The starting design was an antibody Fv set against a largely helical face of an HTH cro/C1-type domain-containing protein, with loops from both the heavy chain (HC) and light chain (LC) touching it. All structures here were modeled, so every effect on binding is a prediction rather than a measurement.

Target sequence: MKNNIHEQRKQMKLSQAELADLTQVTRQTINAIENNKYDPSLDLAFSIAHILKTPIEKLFIWEEPQND

Starting design: VH: QVQLVQSGAEVKKPGSSVKVSCKASGGDSSLYAIHWVRQAPGQGLEWMGIISLSSGTTYYNQRFKGRVTITADESTSTAYMELSSLRSEDTAVYYCARPSDDDEDDDAISVWGQGTLVTVSS VL: DIVMTQTPLSLSVTPGQPASISCRSSQSLLLDDGTNYVHWYLQKPGQSPQLLIYEASNRYSGVPDRFSGSGSGTDFTLKISRVEAEDVGVYYCMQDYQAPRTFGQGTKLEIK

Folding the sequences together gives this model.
């Protein structure tokens, strides 16, 4: 699932490590989510949205699956 | 350059609490997170926790959970660390710290306050 | 918690001679992007810690080129090619791969 975490995090002047601290996951987890390699749990998604002061529906971008 | 200026040294009795302040100034200090690290005399460094100044969200090292409270006032770019139920082993220099705002690739903590000595004695 | 183990804990060096400090982590600090999230600090007597090396091998701004870092995964090394009197202090490795952030025990460098 696409997301705007990298952009929103940089606007907040937070490092990947700091976001990981605040959401209580590893830096590896935040990096994987930012790079679209891993979808967060719902709880983690809400935690990220809270910390970045960004509504979850603006932070995560759902696209309808393609049949091709 | 961003600078972190801490409140002055304190002498406390066992069982009391202490609140140390850390004011960020220079650069764009209003959006940063602040870390707290302590160092007992002759000992190493121990990370205590972090606060986001903008969201107020905290995470504490479990070793201090229940005794440490980190707060912030975003409008003054000031973070506070309060340690309760003080013991003699809490005698330490307490630092606030954060990464530099120079470069996206420079995520490591690089800006430190001058430290605040808290002495806990009978 | 990730344990950071430094060796040696104390080091006496003749001025002009090299010094080497080892840091071993209890788990890999290597991220998928090829970066190791370990950093080196120097705390000179009576001062706050100062960043020397970030992400295992990058010198921080203003750090002399006699300081270098290397290693990957769980084993990391800080080297000083020619020790000077101003290098006296305690050296720490620190990881920010995973909270809580943890430091090594420190290595005290002294001049003979």
């Amino acid at each position: 699932m696409k997301n705007n975490i990298h952009e929103q995090r940089k606007q907040m002047k937070l490092s990947q490590a700091e976001l990981a601290d605040l959401t209580q996951v590893t830096r590896q987890t935040i990096n994987a989510i930012e790079n679209n390699k891993y979808d967060p749990s719902l709880d983690l998604a809400f935690s990220i949205a809270h910390i970045l002061k960004t509504p979850i529906e603006k932070l995560f971008i759902w696209e309808e699956p393609q049949n091709d | 350059q961003v600078q972190l200026v801490q409140s002055g040294a304190e002498v406390k009795k066992p069982g009391s609490s202490v609140k140390v302040s850390c004011k960020a100034s220079g650069g764009d200090s209003s959006l940063y997170a602040i870390h707290w690290v302590r160092q007992a005399p002759g000992q190493g460094l121990e990370w205590m926790g972090i606060i986001s100044l903008s969201s107020g969200t905290t995470y504490y090292n479990q070793r201090f959970k229940g005794r440490v409270t980190i707060t912030a006032d975003e409008s003054t770019s000031t973070a506070y660390m309060e340690l309760s139920s003080l013991r003699s082993e809490d005698t330490a220099v307490y630092y606030c710290a954060r990464p530099s705002d120079d470069d996206e690739d420079d995520d490591a903590i690089s800006v430190w306050g001058q430290g605040t000595l808290v002495t806990v004695s009978s | 918690d990730i344990v950071m183990t430094q060796t040696p804990l104390s080091l006496s060096v003749t001025p002009g001679q090299p010094a080497s400090i080892s840091c071993r982590s209890s788990q890999s600090l290597l991220l998928d992007d090829g970066t190791n999230y370990v950093h080196w600090y120097l705390q000179k007597p009576g001062q706050s810690p100062q960043l020397l090396i970030y992400e295992a091998s990058n010198r921080y701004s203003g750090v002399p080129d006699r300081f270098s870092g290397s290693g990957s995964g769980t084993d990391f090394t800080l080297k000083i090619s020619r020790v000077e009197a101003e290098d006296v202090g305690v050296y720490y490795c620190m990881q920010d791969y995973q909270a809580p952030r943890t430091f090594g025990q420190g290595t005290k460098l002294e001049i003979k």

Numbering is sequential along each chain. The HC loops covered target Met12, Lys13, Glu18, Leu22 and Ile51, while the LC loops lay along target Thr26, Arg27, Gln28 and Asn31. Salt bridges joined HC Asp28 to target Lys13, HC Asp107 to target Arg27, and LC Arg101 to target Asp21.

The first step combined HC Ile50 to Ser, LC Asp33 to Asn and LC Arg101 to Tyr, and was computed to be strongly unfavorable. The isoleucine had rested against target Glu18, Asp21 and Leu22, the arginine had paired with Asp21, and the aspartate had grazed Asn31. The variant could not be placed reliably, so lost packing and charge pairing are only plausible causes.

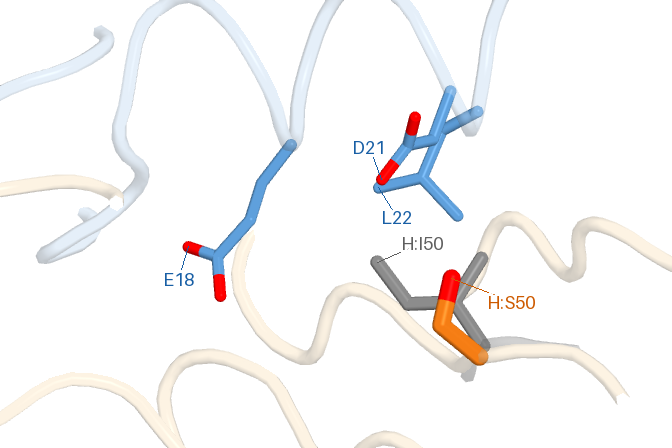
HC Ile50 to Ser is overlaid on the earlier pose, with the old side chain gray, the new one orange, and target Glu18, Asp21 and Leu22 blue. In every panel, a dashed line is a polar contact in that particular model; a bond that most other predictions lack is treated as absent in the text.

Together, HC Ser54 to Thr, HC Glu104 to Asp and LC Asp96 to His were also computed to be strongly unfavorable. The threonine drew closer to target Met12 and Lys53, while the other positions kept their contacts with target Lys10 and Ala17. These contacts do not explain the drop.

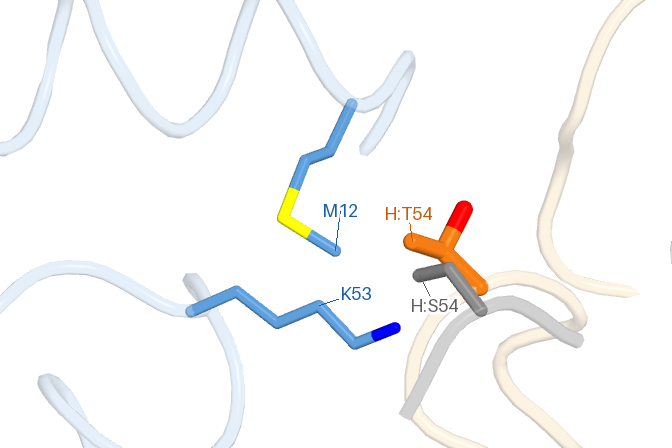
HC Ser54 to Thr is shown with target Met12 and Lys53.

HC Pro99 to Arg, in CDR-H3, was computed to be favorable and became the running best. Proline had simply touched target Glu18. Arginine formed a salt bridge with it, reached target Ser15 and hydrogen-bonded to the Lys13 backbone, so its length and positive charge probably helped.

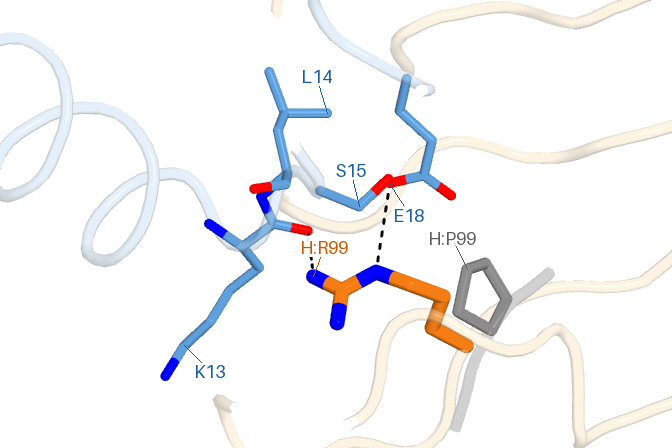
HC Pro99 to Arg is shown with target Lys13, Ser15 and Glu18.

Lengthening HC Asp107 to Glu was computed to be neutral and was not kept. Either acid could lie against target Ser15 and pair with Arg27.

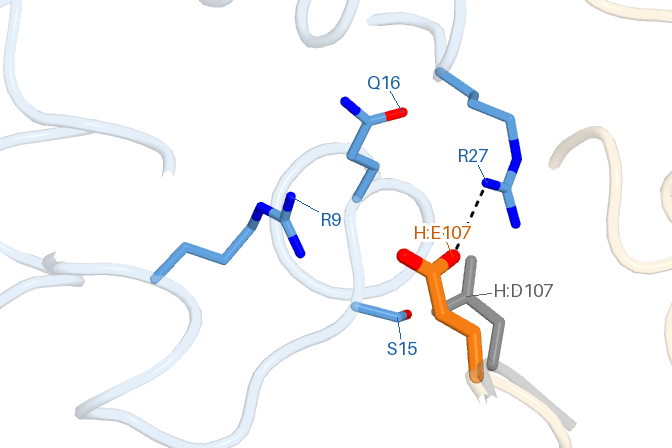
HC Asp107 to Glu is shown with target Ser15 and Arg27.

The next substitution, HC Tyr32 to Gly in CDR-H1, was computed to be favorable and joined HC Arg99 in the running best. The ring had leaned on target Lys13, whereas glycine made a backbone-to-backbone hydrogen bond with target Met12. Nearby HC Asp28 and Leu31 also gained contacts, suggesting that removing bulk let the loop settle closer.

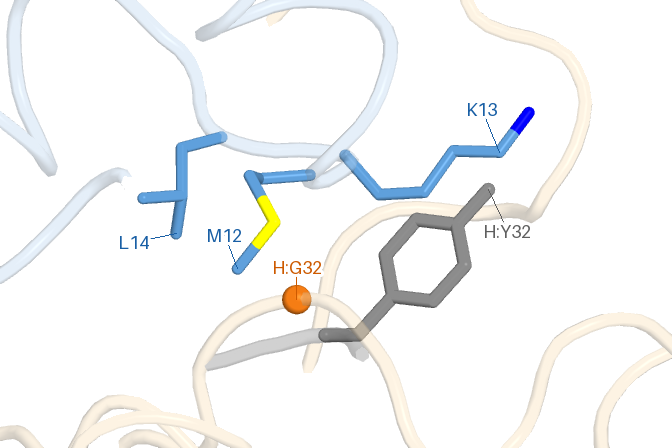
HC Tyr32 to Gly is shown with target Met12, Lys13 and Leu14.

A step combining HC Leu31 to Ser, HC Arg99 to Pro and HC Asp107 to Glu was computed to be unfavorable. Serine lost target Met12, proline lost the bond to the target Lys13 backbone, and glutamate only brushed target Ser15. The HC Asp28 salt bridge also disappeared. No single substitution can be blamed.

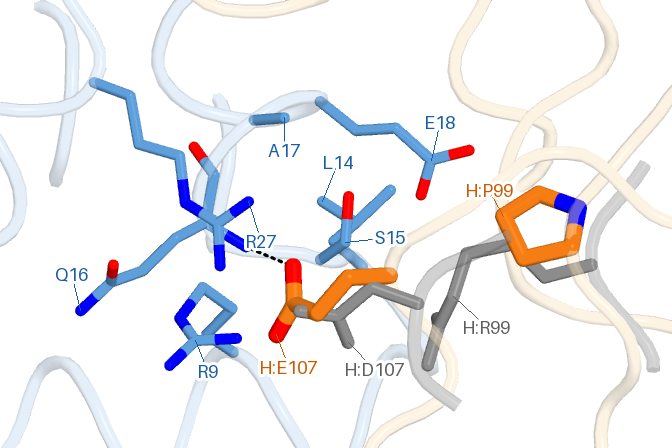
HC Arg99 to Pro and HC Asp107 to Glu are shown with target Ser15, Glu18 and Arg27.

Tried alone on this running best, HC Asp107 to Glu again made no computed difference. It kept the contact with target Ser15 and added a salt bridge to Arg27, a reminder that an extra ion pair need not improve a design.

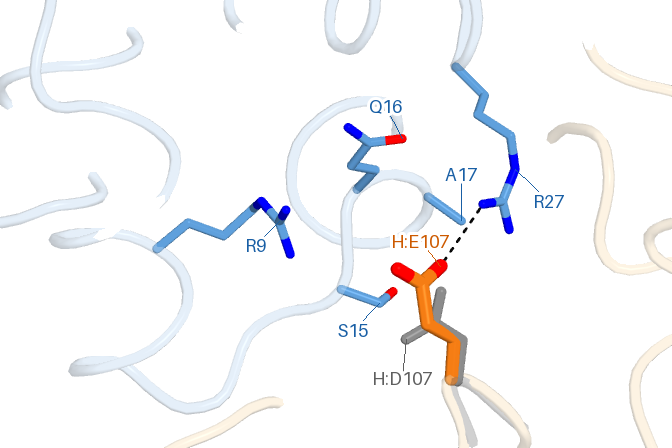
HC Asp107 to Glu is shown with target Arg9, Ser15 and Arg27.

HC Gly32 to Arg was computed to be strongly unfavorable. The backbone bond to target Met12 vanished, and a positive side chain now sat beside target Lys13. Renewed bulk and charge repulsion probably both contributed.

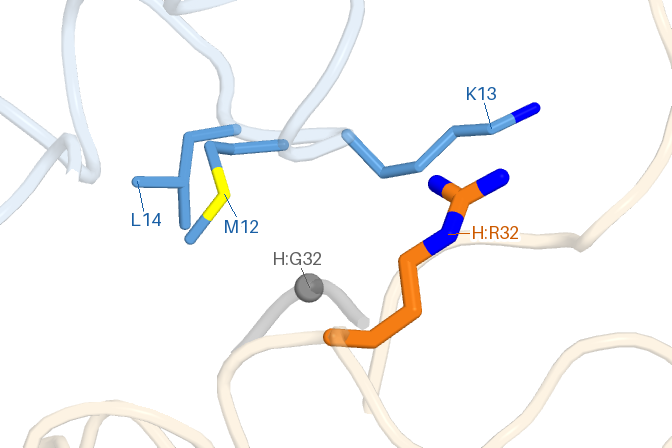
HC Gly32 to Arg is shown with target Met12 and Lys13.

In CDR-L3, LC Arg101 to Asn was computed to be unfavorable. The salt bridge to target Asp21 became a hydrogen bond, and the short, neutral amide may have been a poorer partner for that carboxylate.

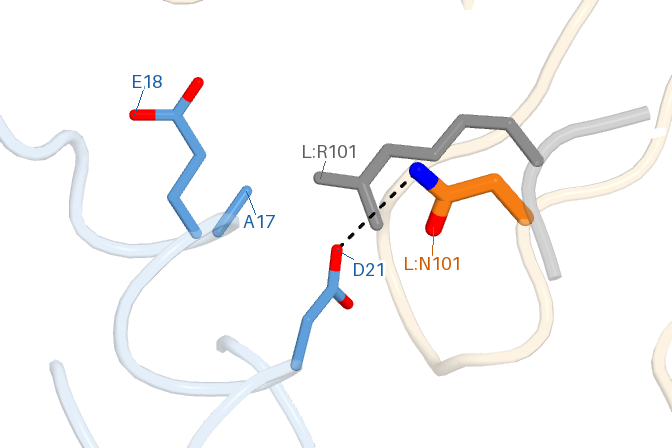
LC Arg101 to Asn is shown with target Ala17, Glu18 and Asp21.

Enlarging HC Ser52 to Tyr, in CDR-H2, was computed to be strongly unfavorable. Serine had touched target Leu22. Tyrosine also reached target Met12, Leu14 and Ile51 and bonded to the Ile51 backbone, while HC Glu74 lost its salt bridge to target Lys53. The added contacts may reflect crowding more than a good fit.

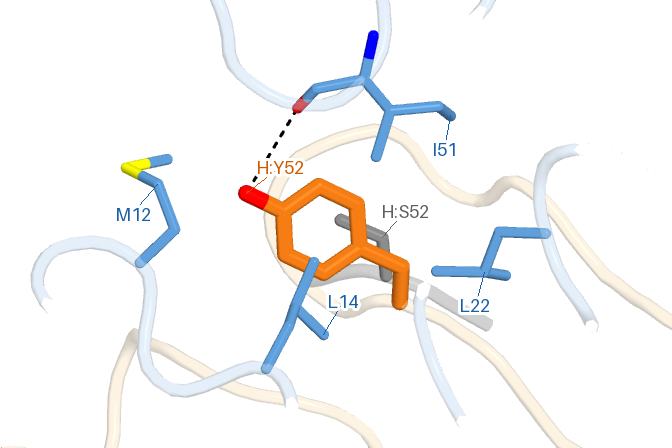
HC Ser52 to Tyr is shown with target Met12, Leu14, Leu22 and Ile51.

A step combining HC Arg99 to Pro, LC Tyr37 to Ala and LC Arg101 to His was computed to be favorable, and all three were carried forward. Proline gave up the bond to the target Lys13 backbone but removed a positive charge near target Lys10. Alanine still touched target Arg27, without tyrosine's hydrogen bond. Histidine replaced the salt bridge to target Asp21 with a hydrogen bond plus close packing, which asparagine had lacked. The gain belongs to the set, particularly as arginine had earlier outperformed proline at HC position 99.

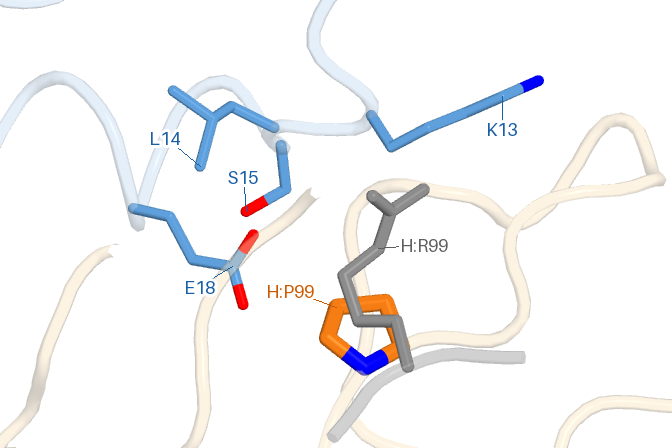
HC Arg99 to Pro is shown with target Lys13, Ser15 and Glu18.

Against this new running best, HC Asp101 to Gln in CDR-H3 was computed to be neutral. Both residues touched target Lys13, so a negative charge seemed unnecessary there.

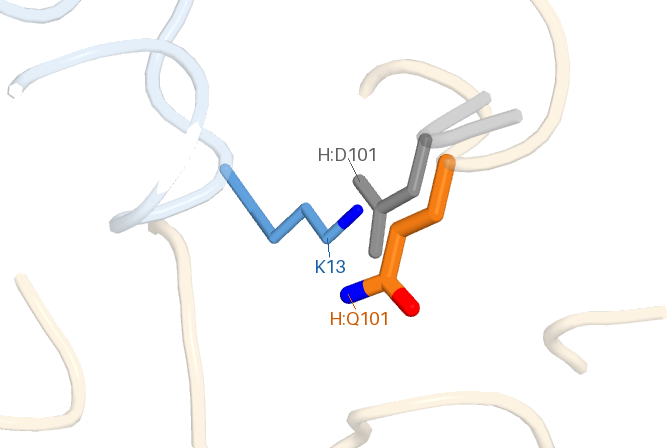
HC Asp101 to Gln is shown with target Lys13.

HC Leu31 to Glu left the computed outcome essentially unchanged. Glutamate lay against target Lys13 as leucine had. HC Asp28 regained its salt bridge to that lysine while HC Asp101 lost contact with it, possibly an even trade.

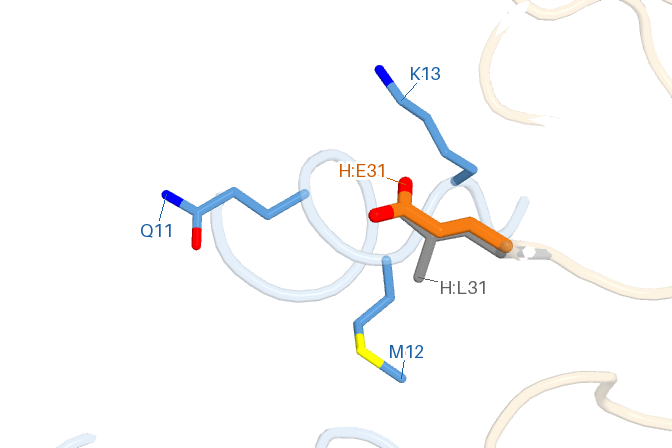
HC Leu31 to Glu is shown with target Gln11, Met12 and Lys13.

Changing HC Tyr59 to Phe in CDR-H2 was likewise computed to be neutral. The ring stayed against target Gln24, suggesting that the hydroxyl contributed little.

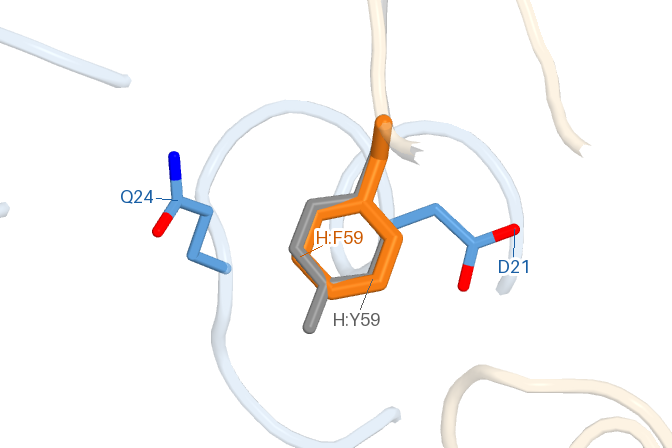
HC Tyr59 to Phe is shown with target Asp21 and Gln24.

In CDR-L3, LC Asp96 to Met had no appreciable computed effect. Methionine kept the contact with target Ala17 but lost the salt bridge to Arg27, and CDR-L1 lost backbone bonds to target Asn31. New contacts from HC Asp107 to target Gln16 and Ala17 may have compensated.

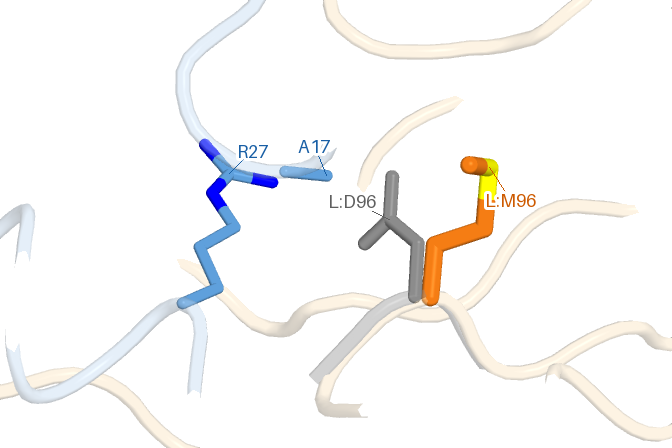
LC Asp96 to Met is shown with target Ala17 and Arg27.

At the same position, LC Asp96 to His was computed to be unfavorable. It kept target Ala17 and shed the same contacts as methionine, so the missing salt bridge cannot alone explain the result. The HC Asp107 gains were absent here, and the rigid ring may have fitted less easily than a flexible chain.

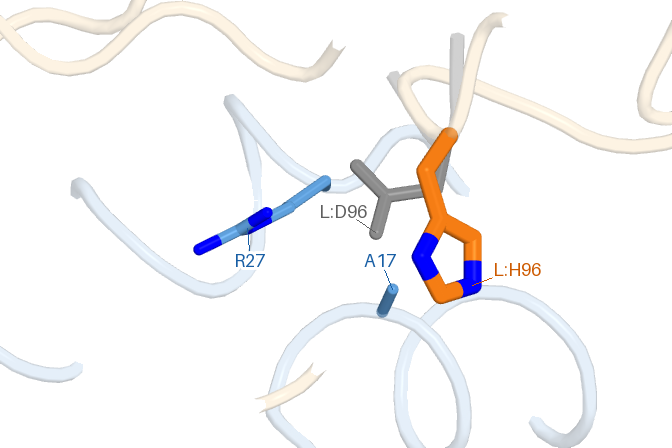
LC Asp96 to His is shown with target Ala17 and Arg27.

LC Asp32 to Thr, in CDR-L1, was computed to be neutral. Threonine preserved the hydrogen bonds to target Gln28 and Asn31 and the contact with Lys37, while shifting its packing from Gln28 to target Ala32. Much of this bonding involved backbone, which may explain the tolerance.

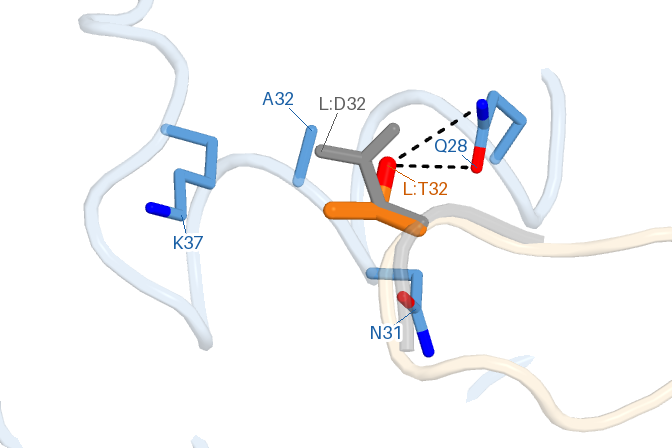
LC Asp32 to Thr is shown with target Gln28, Asn31, Ala32 and Lys37.

Together, HC Asp28 to Ser, HC Arg98 to Tyr and LC Asp33 to Ser were computed to make little difference. The HC aspartate had touched target Lys13 and the arginine had grazed it, but neither replacement held a steady contact. The LC serine kept the hydrogen bonds to target Asn31. HC Gly32 lost its bond to target Met12, hinting that glycine's benefit went beyond that bond.

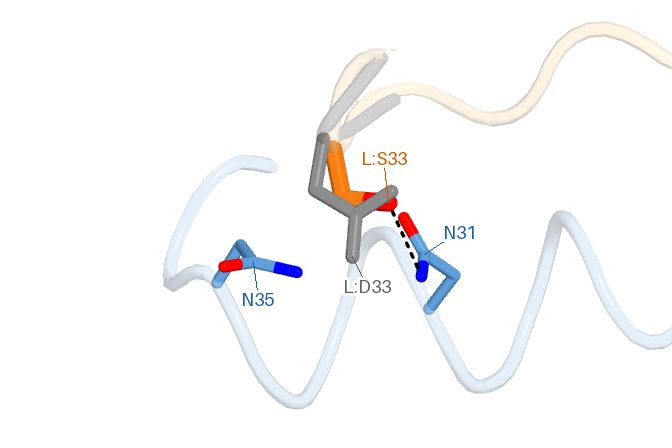
LC Asp33 to Ser is shown with target Asn31 and Asn35.

The best design overall carried HC Tyr32 to Gly, LC Tyr37 to Ala and LC Arg101 to His, with HC Pro99 restored and none of the neutral steps retained. It was computed to be far more favorable than the start, and its interface was modeled with confidence.

Final design: VH: QVQLVQSGAEVKKPGSSVKVSCKASGGDSSLGAIHWVRQAPGQGLEWMGIISLSSGTTYYNQRFKGRVTITADESTSTAYMELSSLRSEDTAVYYCARPSDDDEDDDAISVWGQGTLVTVSS VL: DIVMTQTPLSLSVTPGQPASISCRSSQSLLLDDGTNAVHWYLQKPGQSPQLLIYEASNRYSGVPDRFSGSGSGTDFTLKISRVEAEDVGVYYCMQDYQAPHTFGQGTKLEIK

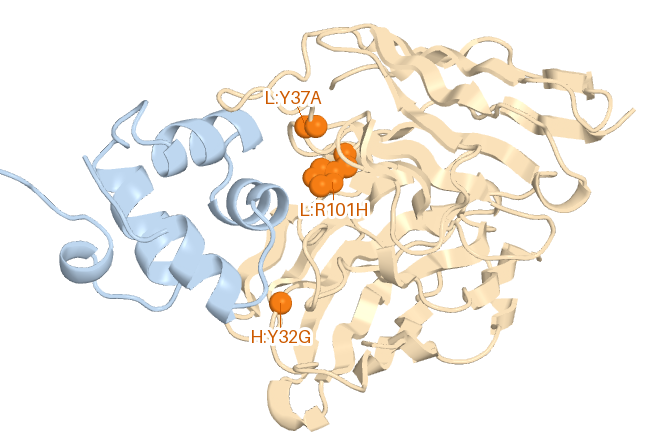
The final complex is shown with the target pale blue, the binder pale orange, and side chains that differ from the start as orange spheres.

Against this target, the predictions favor glycine at HC position 32, beside target Met12 and Lys13, and a small residue such as serine at HC position 52, beside target Leu22. The center of the modeled interface rests on HC His35 bonding to target Glu18, hydrophobic HC Ile50 covering Glu18, Asp21 and Leu22, and a partner for target Asp21 at LC position 101. That partner can be arginine, or histidine when accompanied by LC Ala37 and HC Pro99. Around target Arg27, Gln28 and Asn31, the best model uses acidic LC Glu55 and Asp96, though methionine is tolerated at the latter, along with backbone bonds at LC positions 32, 33 and 97. The predictions argue against bulk or positive charge at HC position 32, tyrosine at HC position 52, histidine at LC position 96 and asparagine at LC position 101.